# Tuning a minibinder against a UxaA family hydrolase

The target is a UxaA family hydrolase from Microbacterium sp.

Target sequence: MPTHTREDAIELARAGLILLDPTDNCYVVTRDVNAGSVVDVGGDPWTVAVPLTPGHKIARRTIEPGEIVTKLAVPIGVATVPIARFEHIHLHNLTSQYIPTHERGDVPPESE

Starting binder: SEEEKEALAYLLKGLVRIMEYIEKKYGGEVFKEGPAAEEYKEFKKLIEEFKKQGKKYEDYSEEELKKAIEYLKKILAPYI

Predicted complex (target, then binder):
């Protein structure tokens, strides 16, 4: 996460985002964001579609159906539909074959 | 470099915010009783030691920041 990378860690932090591993295709949200707001992510606008709380994931880039989504460089599931950049990654667009206890009440950031 | 340290400090701050949110939502025992309870104890010990020295995150060495981040990644992984 050096400042000379394509994605500046400070700019991500200002947007309330972190990248846990440079190879991940998702960001993690670090604070509440409201649906309908527009958040500047290093000059790239993020129009927030649904309210999110800390720990939820959004797509770093377009993710195609059948692509593996990673967090901390570990697979967490497979996209079932196209996922646009900044779109919330959740049970509606991700199927997890690696986390069997991935219930809404038990793992809050992955459920909404 | 100083740029790399600054980036690590922001990452650590973001992870701490997530940890604090989860503690507030589920109570302080969530991590003490979780799968990374030892890492949680070590993280808290590390942060308290630096607080006693008057250190803020900006004052940590790159190695100290990486160590704290690695603990938090393990602590938070089941919840994020």
């Amino acid at each position: 996460m050096p400042t000379h990378t394509r994605e500046d860690a400070i700019e991500l932090a200002r947007a309330g985002l972190i990248l846990l591993d440079p190879t991940d295709n998702c960001y993690v949200v670090t604070r509440d964001v409201n649906a309908g707001s527009v958040v500047d992510v290093g000059g790239d606008p993020w129009t927030v579609a649904v309210p999110l709380t800390p720990g939820h994931k959004i797509a770093r880039r377009t993710i195609e159906p059948g692509e593996i989504v990673t967090k901390l460089a570990v697979p967490i599931g497979v996209a079932t539909v196209p996922i646009a950049r900044f779109e919330h990654i959740h049970l509606h667009n991700l199927t997890s074959q690696y986390i069997p206890t991935h219930e809404r009440g038990d793992v809050p950031p992955e459920s909404e | 470099s100083e740029e790399e340290k600054e980036a690590l400090a922001y990452l650590l701050k973001g992870l701490v915010r997530i940890m604090e949110y989860i503690e507030k939502k589920y109570g302080g025992e969530v991590f003490k009783e979780g799968p990374a309870a030892e890492e949680y104890k070590e993280f808290k010990k590390l942060i308290e030691e630096f607080k006693k020295q008057g250190k803020k995150y900006e004052d940590y060495s790159e190695e100290e920041l990486k160590k704290a981040i690695e603990y938090l990644k393990k602590i938070l992984a089941p919840y994020i």

All structures here are computed, and the effect of each change is inferred from a predicted interface rather than measured.

## Asparagine in place of Glu6, threonine in place of Ile80

In the starting binder, our first reference, Glu6 in helix 1 rests against target Ile10. Ile80, the last residue, lies against target Gly55 and Lys71, and its backbone hydrogen-bonds to that lysine.

Together, the changes are expected to hurt badly. The binder shifts, and Asn6 only grazes Ile10. Thr80 meets target Val28 and Gly55 and hydrogen-bonds to Lys57 and Lys71. The extra polar bonds may not repay the lost nonpolar contact, though either change could be responsible.

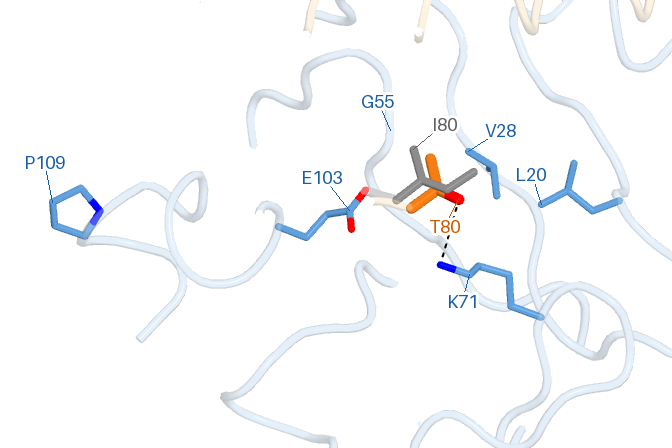
Threonine (orange) in place of Ile80 (gray), with target residues in blue, including Val28, Gly55 and Lys71. Only one of the repeated predictions is pictured each time, with dashes for its possible hydrogen bonds; the text follows the consensus of the predictions, so the two can differ.

## Isoleucine in place of Tyr79

Tyr79, in the binder's closing loop, brushes target Val107, Pro108 and Pro109. Isoleucine is expected to make little difference, so the reference stays.

Ile79 sits against Pro108 and forms a backbone-to-backbone hydrogen bond with Val107, while the binder's Ile80 backbone gains one to target Lys57. Contacts near the target's possibly flexible tail may be worth little.

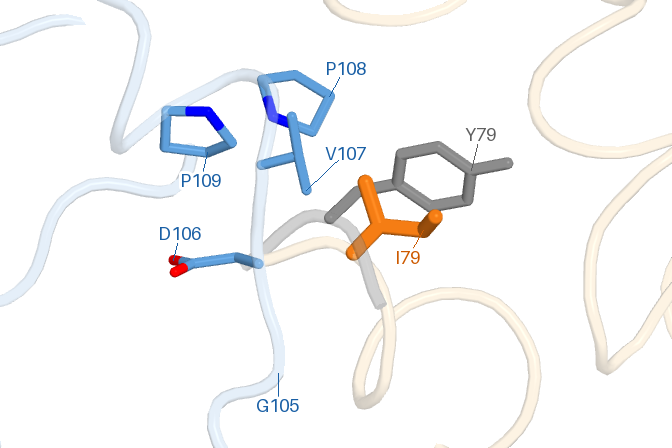
Isoleucine in place of Tyr79, beside target Val107, Pro108 and Pro109.

## Glutamate in place of Arg17

Arg17 in helix 1 holds its positive charge close to target Arg31. Reversing the charge is expected to help, and this variant becomes the reference.

Glu17 hydrogen-bonds to target Thr30. The benefit probably comes from trading repulsion between two arginines for a compatible polar contact.

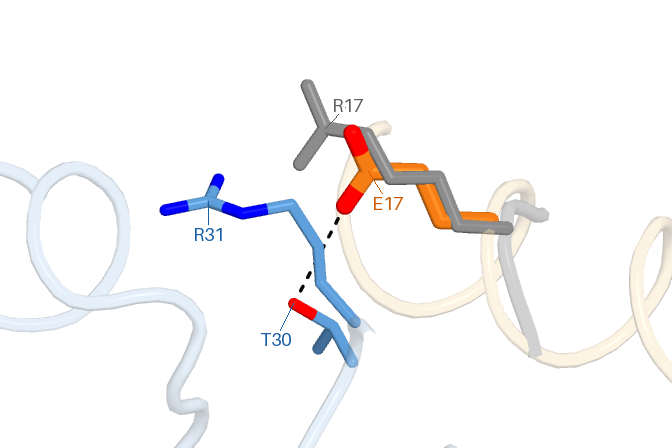
Glutamate in place of Arg17, with target Thr30 and Arg31.

## Aspartate in place of Ile80

In the new reference, Ile80 covers target Gly55 and keeps its backbone bond to Lys71. Aspartate is expected to hurt severely.

The binder cannot be placed with confidence, so its contacts are unknown. Plausibly, a short, charged side chain is costly to strip of water and makes a poor cover for Gly55.

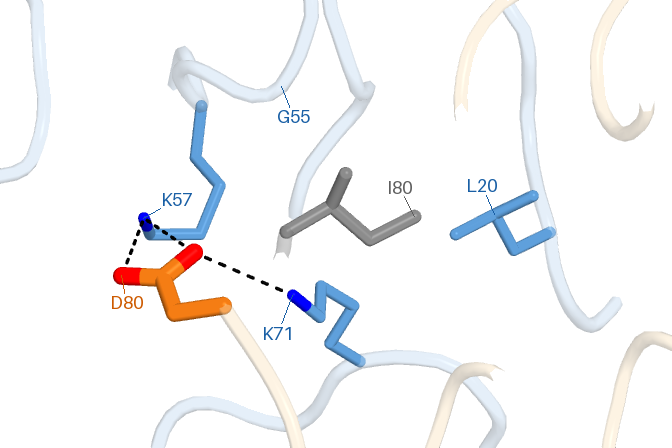
Aspartate in place of Ile80, with target Leu20, Gly55, Lys57 and Lys71.

## Lysine in place of Leu11, isoleucine in place of Leu15

These leucines, a turn apart on helix 1, both press on target Ile18. Replacing them is expected to hurt a great deal.

Both new residues reach target Ile18 and Leu20, and Lys11 hydrogen-bonds to the backbone of target Leu19 and Leu20. However, binder Glu17 loses target Thr30, and binder Tyr21 loses target Thr53. A charge on this hydrophobic patch, or isoleucine's different branching, may unsettle the helix.

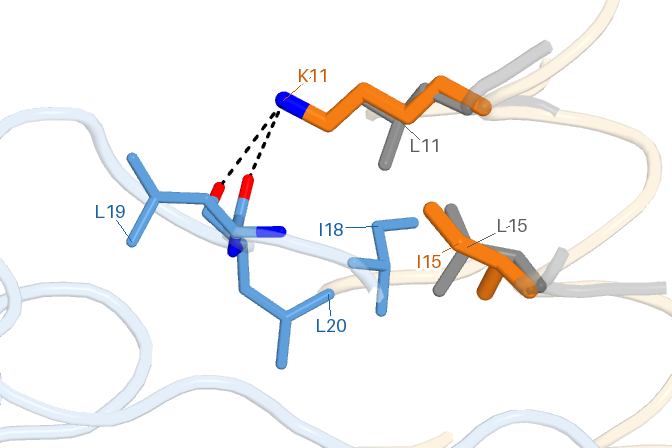
Lysine in place of Leu11 and isoleucine in place of Leu15, with target Ile18, Leu19 and Leu20.

## Phenylalanine in place of Lys73, tryptophan in place of Ile80

Lys73 in helix 4 lies along target Leu72 and hydrogen-bonds to the backbone of target Leu20. Ile80 contacts target Gly55 and Lys71.

The aromatic pair is expected to hurt greatly, and no reliable arrangement emerges. Phenylalanine's side chain cannot donate a hydrogen bond and tryptophan may be too bulky, but their effects cannot be separated.

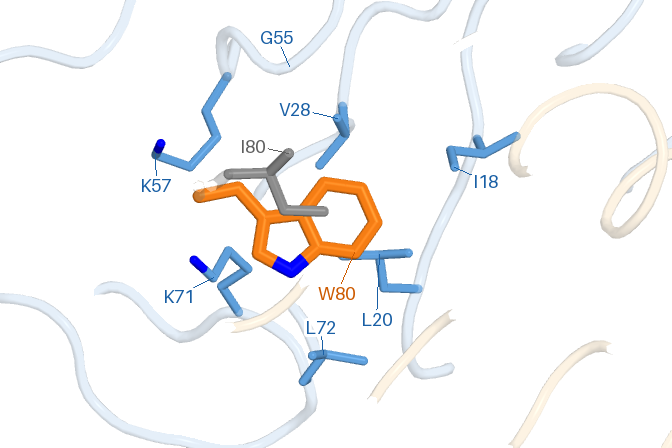
Tryptophan in place of Ile80, with the variant overlaid on the reference pose near target Gly55, Lys57 and Lys71.

## Serine in place of Gly14

Gly14 in helix 1 just skims target Ile18 and Thr30. Small as it is, serine is expected to hurt sharply.

Ser14 presses on Ile18, while binder Glu17 and Tyr21 lose their respective contacts with target Thr30 and Thr53. Glycine probably lets the helix lie close, and a side chain props it away.

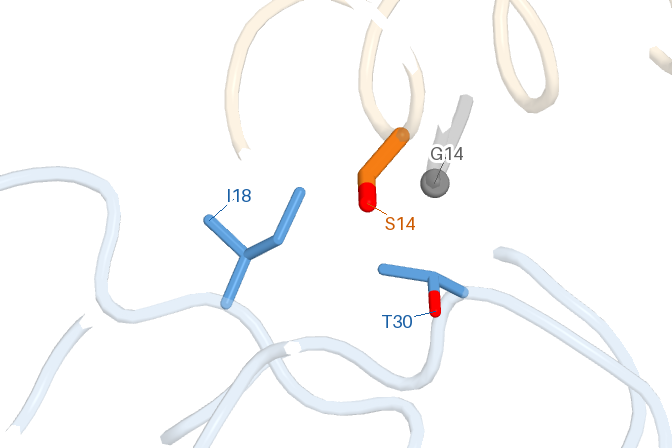
Serine in place of Gly14, with target Ile18 and Thr30.

## Glutamine in place of Glu17

Binder Glu17 hydrogen-bonds to target Thr30. Its neutral counterpart is expected neither to help nor to hurt, and glutamate stays.

Gln17 keeps the bond and also rests against Thr30. This suggests that the earlier gain came from removing arginine or reaching Thr30, with no need for a negative charge.

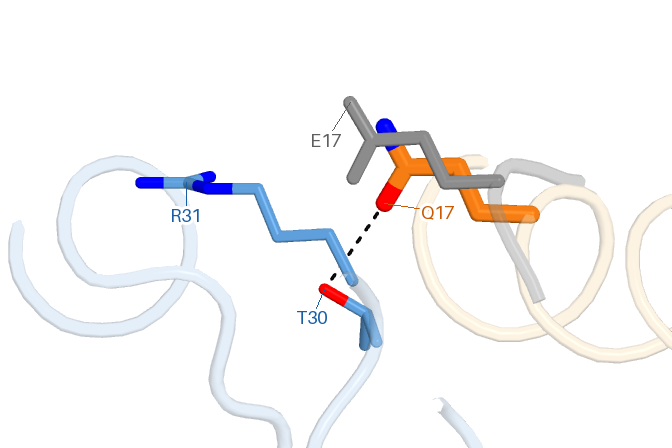
Glutamine in place of Glu17, with target Thr30 and Arg31.

## Proline in place of Gly14, aspartate in place of Glu17

Binder Gly14 lightly touches target Ile18 and Thr30, and Glu17 bonds to the latter. This combination is expected to hurt heavily.

The binder's position becomes uncertain. Proline lacks the backbone hydrogen bond donor needed in mid-helix, and aspartate has less reach than glutamate, so either could contribute.

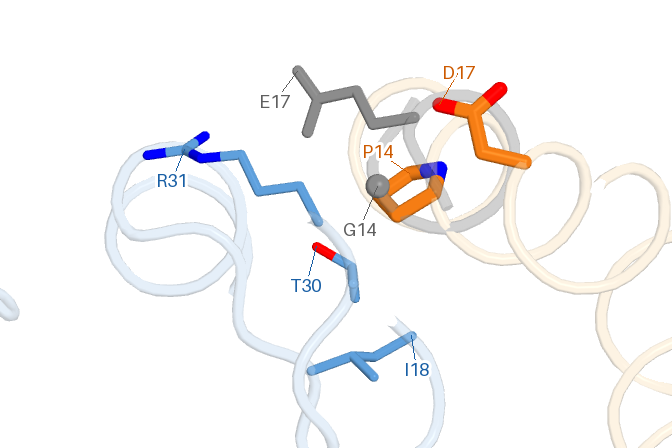
Proline in place of Gly14 and aspartate in place of Glu17, with target Ile18, Thr30 and Arg31.

## Glutamate in place of Lys73, glycine in place of Ala77

On helix 4, Lys73 contacts target Leu20 and Leu72, and the Ala77 backbone hydrogen-bonds to target Lys71. Changing both is expected to hurt badly.

The prediction gives no dependable placement. Glutamate cannot donate a hydrogen bond to a backbone carbonyl as lysine does, and glycine may loosen the helix. The share of each is unknown.

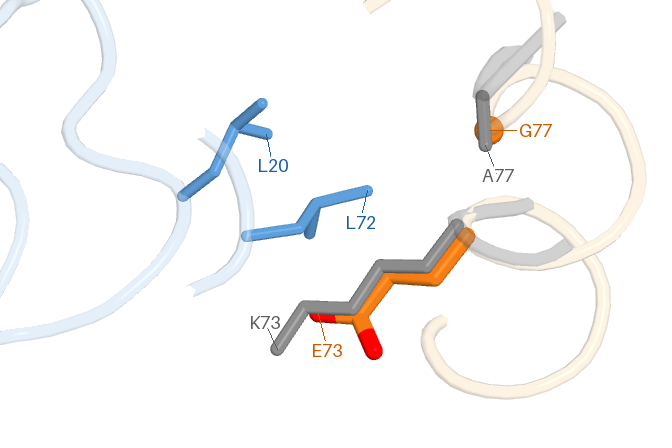
Glutamate in place of Lys73 and glycine in place of Ala77, overlaid on the reference pose beside target Leu20 and Leu72.

## Arginine in place of Lys73

Binder Lys73 bonds to the backbone of target Leu20 and leans on Leu72. Arginine preserves the charge, yet is expected to hurt severely.

Arg73 makes both of the same contacts, so they do not explain the result.

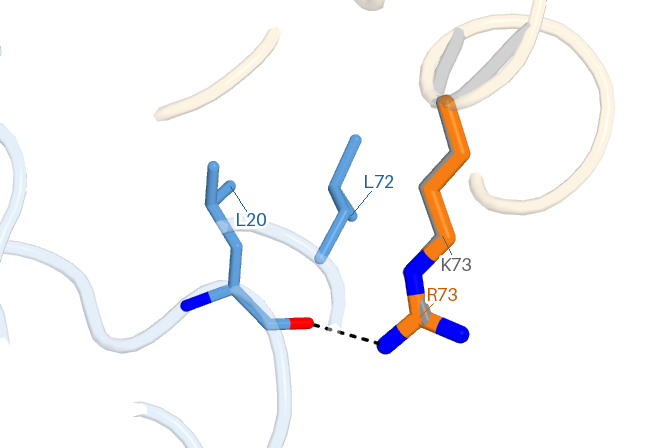
Arginine in place of Lys73 near target Leu20 and Leu72, with the reference binder overlaid on the new pose.

## Phenylalanine in place of Leu15

Binder Leu15 sits against target Ile18. Putting a ring here is expected to hurt a great deal.

Phe15 touches target Ile18 and Leu20, and the binder shifts. Its Glu17 settles against target Thr30 and its Ile80 against Leu20, but Lys73 loses its bond to the Leu20 backbone. The ring probably fits only by displacing the binder.

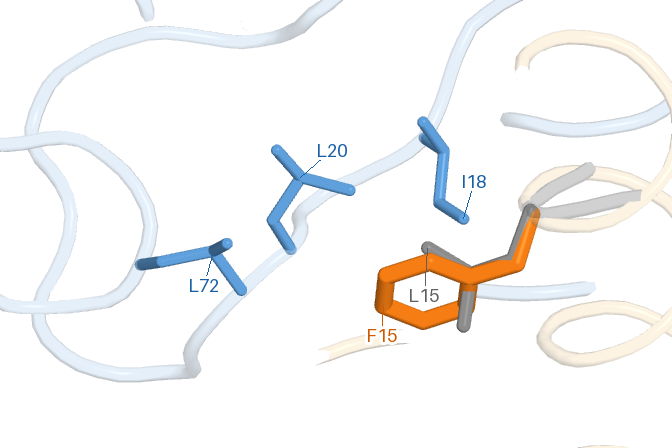
Phenylalanine in place of Leu15 near target Ile18, Leu20 and Leu72, with the reference binder overlaid on the new pose.

## Serine in place of Ala77

Binder Ala77 hydrogen-bonds through its backbone to target Lys71. No clear effect is expected from serine, so alanine is kept.

Ser77 only brushes target Lys71 and Leu72, and binder Lys73 loses its bond to target Leu20. Apparently neither hydrogen bond is indispensable, so losing the Lys73 bond is unlikely to explain the earlier setbacks by itself.

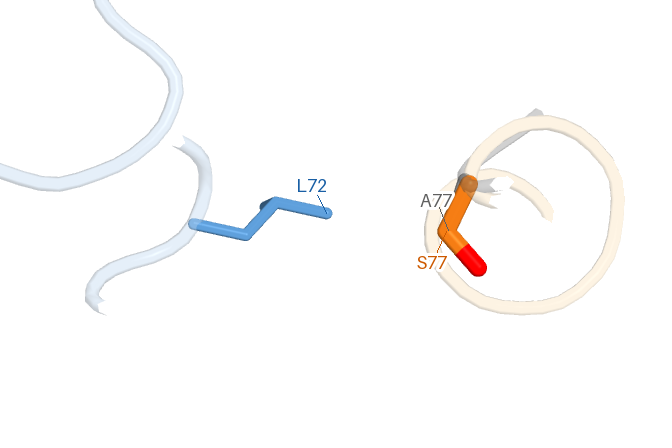
Serine in place of Ala77, beside target Leu72.

## Alanine in place of Tyr10

Tyr10 in helix 1 lies across Ile10 and Ala13 of a target helix. Trimming it is expected to help, and the reference now carries Ala10 along with Glu17.

Ala10 still meets target Ile10. Binder Glu6 loses its contact with that residue, while binder Tyr79 settles on target Pro108. The tyrosine ring may have been more bulk than the two helices comfortably accommodate.

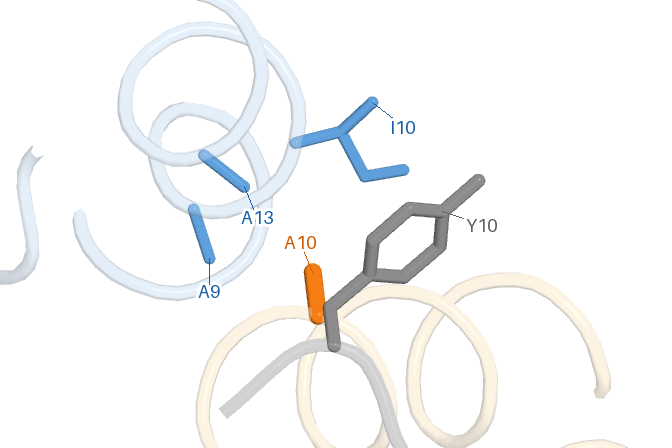
Alanine in place of Tyr10, with target Ala9, Ile10 and Ala13.

## Histidine in place of Leu15

Binder Leu15 still rests on target Ile18 in this reference. Histidine is expected to hurt greatly.

His15 contacts target Ile18 and Leu20, and binder Glu6 regains target Ile10. As with isoleucine and phenylalanine, reaching Leu20 accompanies a poorer result. Leucine's shape probably suits this spot, and histidine also brings polarity to a greasy surface.

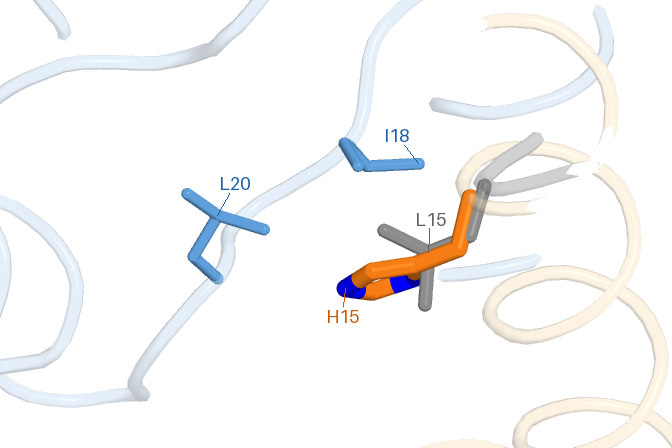
Histidine in place of Leu15, with target Ile18 and Leu20.

## Isoleucine in place of Val16, phenylalanine in place of Ile22

Neither Val16 nor Ile22, both in helix 1, touches the target consistently. Enlarging the two is expected to help, and both changes join the reference.

Ile16 still has no regular target contact, and Phe22 only grazes target Pro54. That explains little. Better packing within the binder is possible, but neither change can be credited alone.

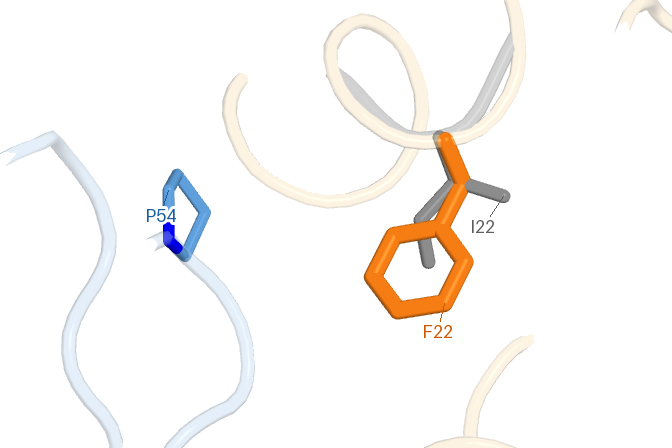
Phenylalanine in place of Ile22, near target Pro54.

## Proline in place of Tyr57

Tyr57 sits in a binder loop with no lasting target contact. Proline is expected to leave things much as they are, and is not carried forward.

Pro57 also stays clear of the target. A loop probably accommodates it more readily than a helix would.

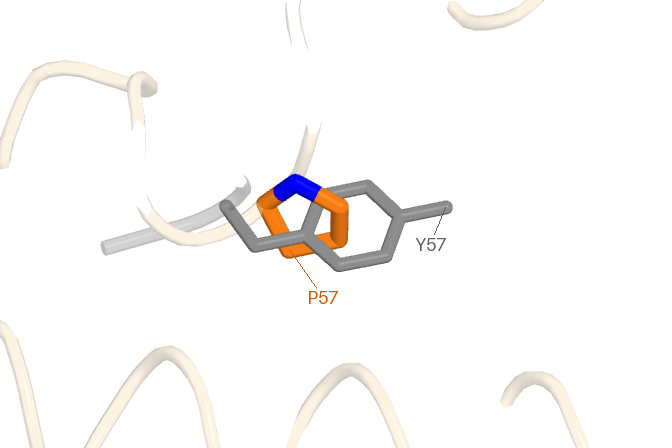
Proline in place of Tyr57, with no target residue near enough to show.

## The resulting design and what the target wants

The best design combines glutamate in place of Arg17, alanine in place of Tyr10, isoleucine in place of Val16 and phenylalanine in place of Ile22. Together these are expected to help greatly relative to the start, and the interface is predicted with confidence.

Final binder: SEEEKEALAALLKGLIEIMEYFEKKYGGEVFKEGPAAEEYKEFKKLIEEFKKQGKKYEDYSEEELKKAIEYLKKILAPYI

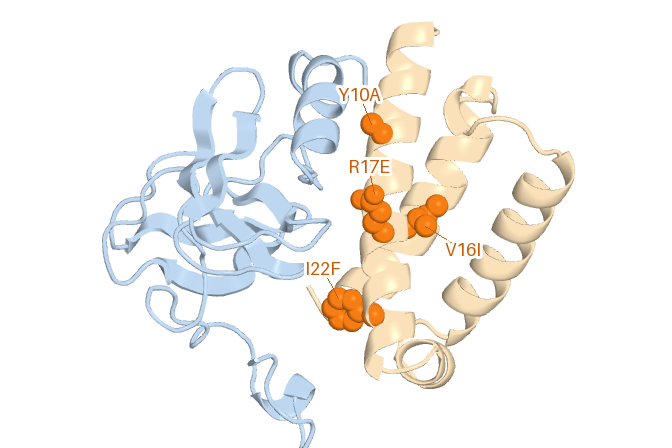
The final complex, with the target pale blue, the binder pale orange and the side chains that differ from the start as orange spheres.

Helix 1 carries much of the modelled interface. Its Glu4, Ala7 and Ala10 meet target Pro2, Arg6 and Ile10, respectively. Binder Leu11 and Leu15 cover target Ile18, binder Glu17 and Ile18 meet target Thr30, and binder Tyr21 lies on target Thr53 and Pro54.

Along this helix, the predictions favor a small side chain at 10, glycine at 14, leucine at 15, and glutamate or glutamine at 17. Leu11 is best kept, although it is changed only in a pair, and Ile16 and Phe22 are supported only together.

At the binder's other end, Lys73, Ala77 and Ile80 engage target Leu20, Gly55, Lys71 and Leu72. The predictions favor lysine itself at 73, alanine or serine at 77, and hydrophobic isoleucine at 80.

They argue against arginine near target Arg31 and, on the binder, against a side chain at 14, rings at 15, arginine at 73 and aspartate at 80. They also favor keeping the whole binder seated over adding local contacts, since several variants gain a contact and still fare far worse.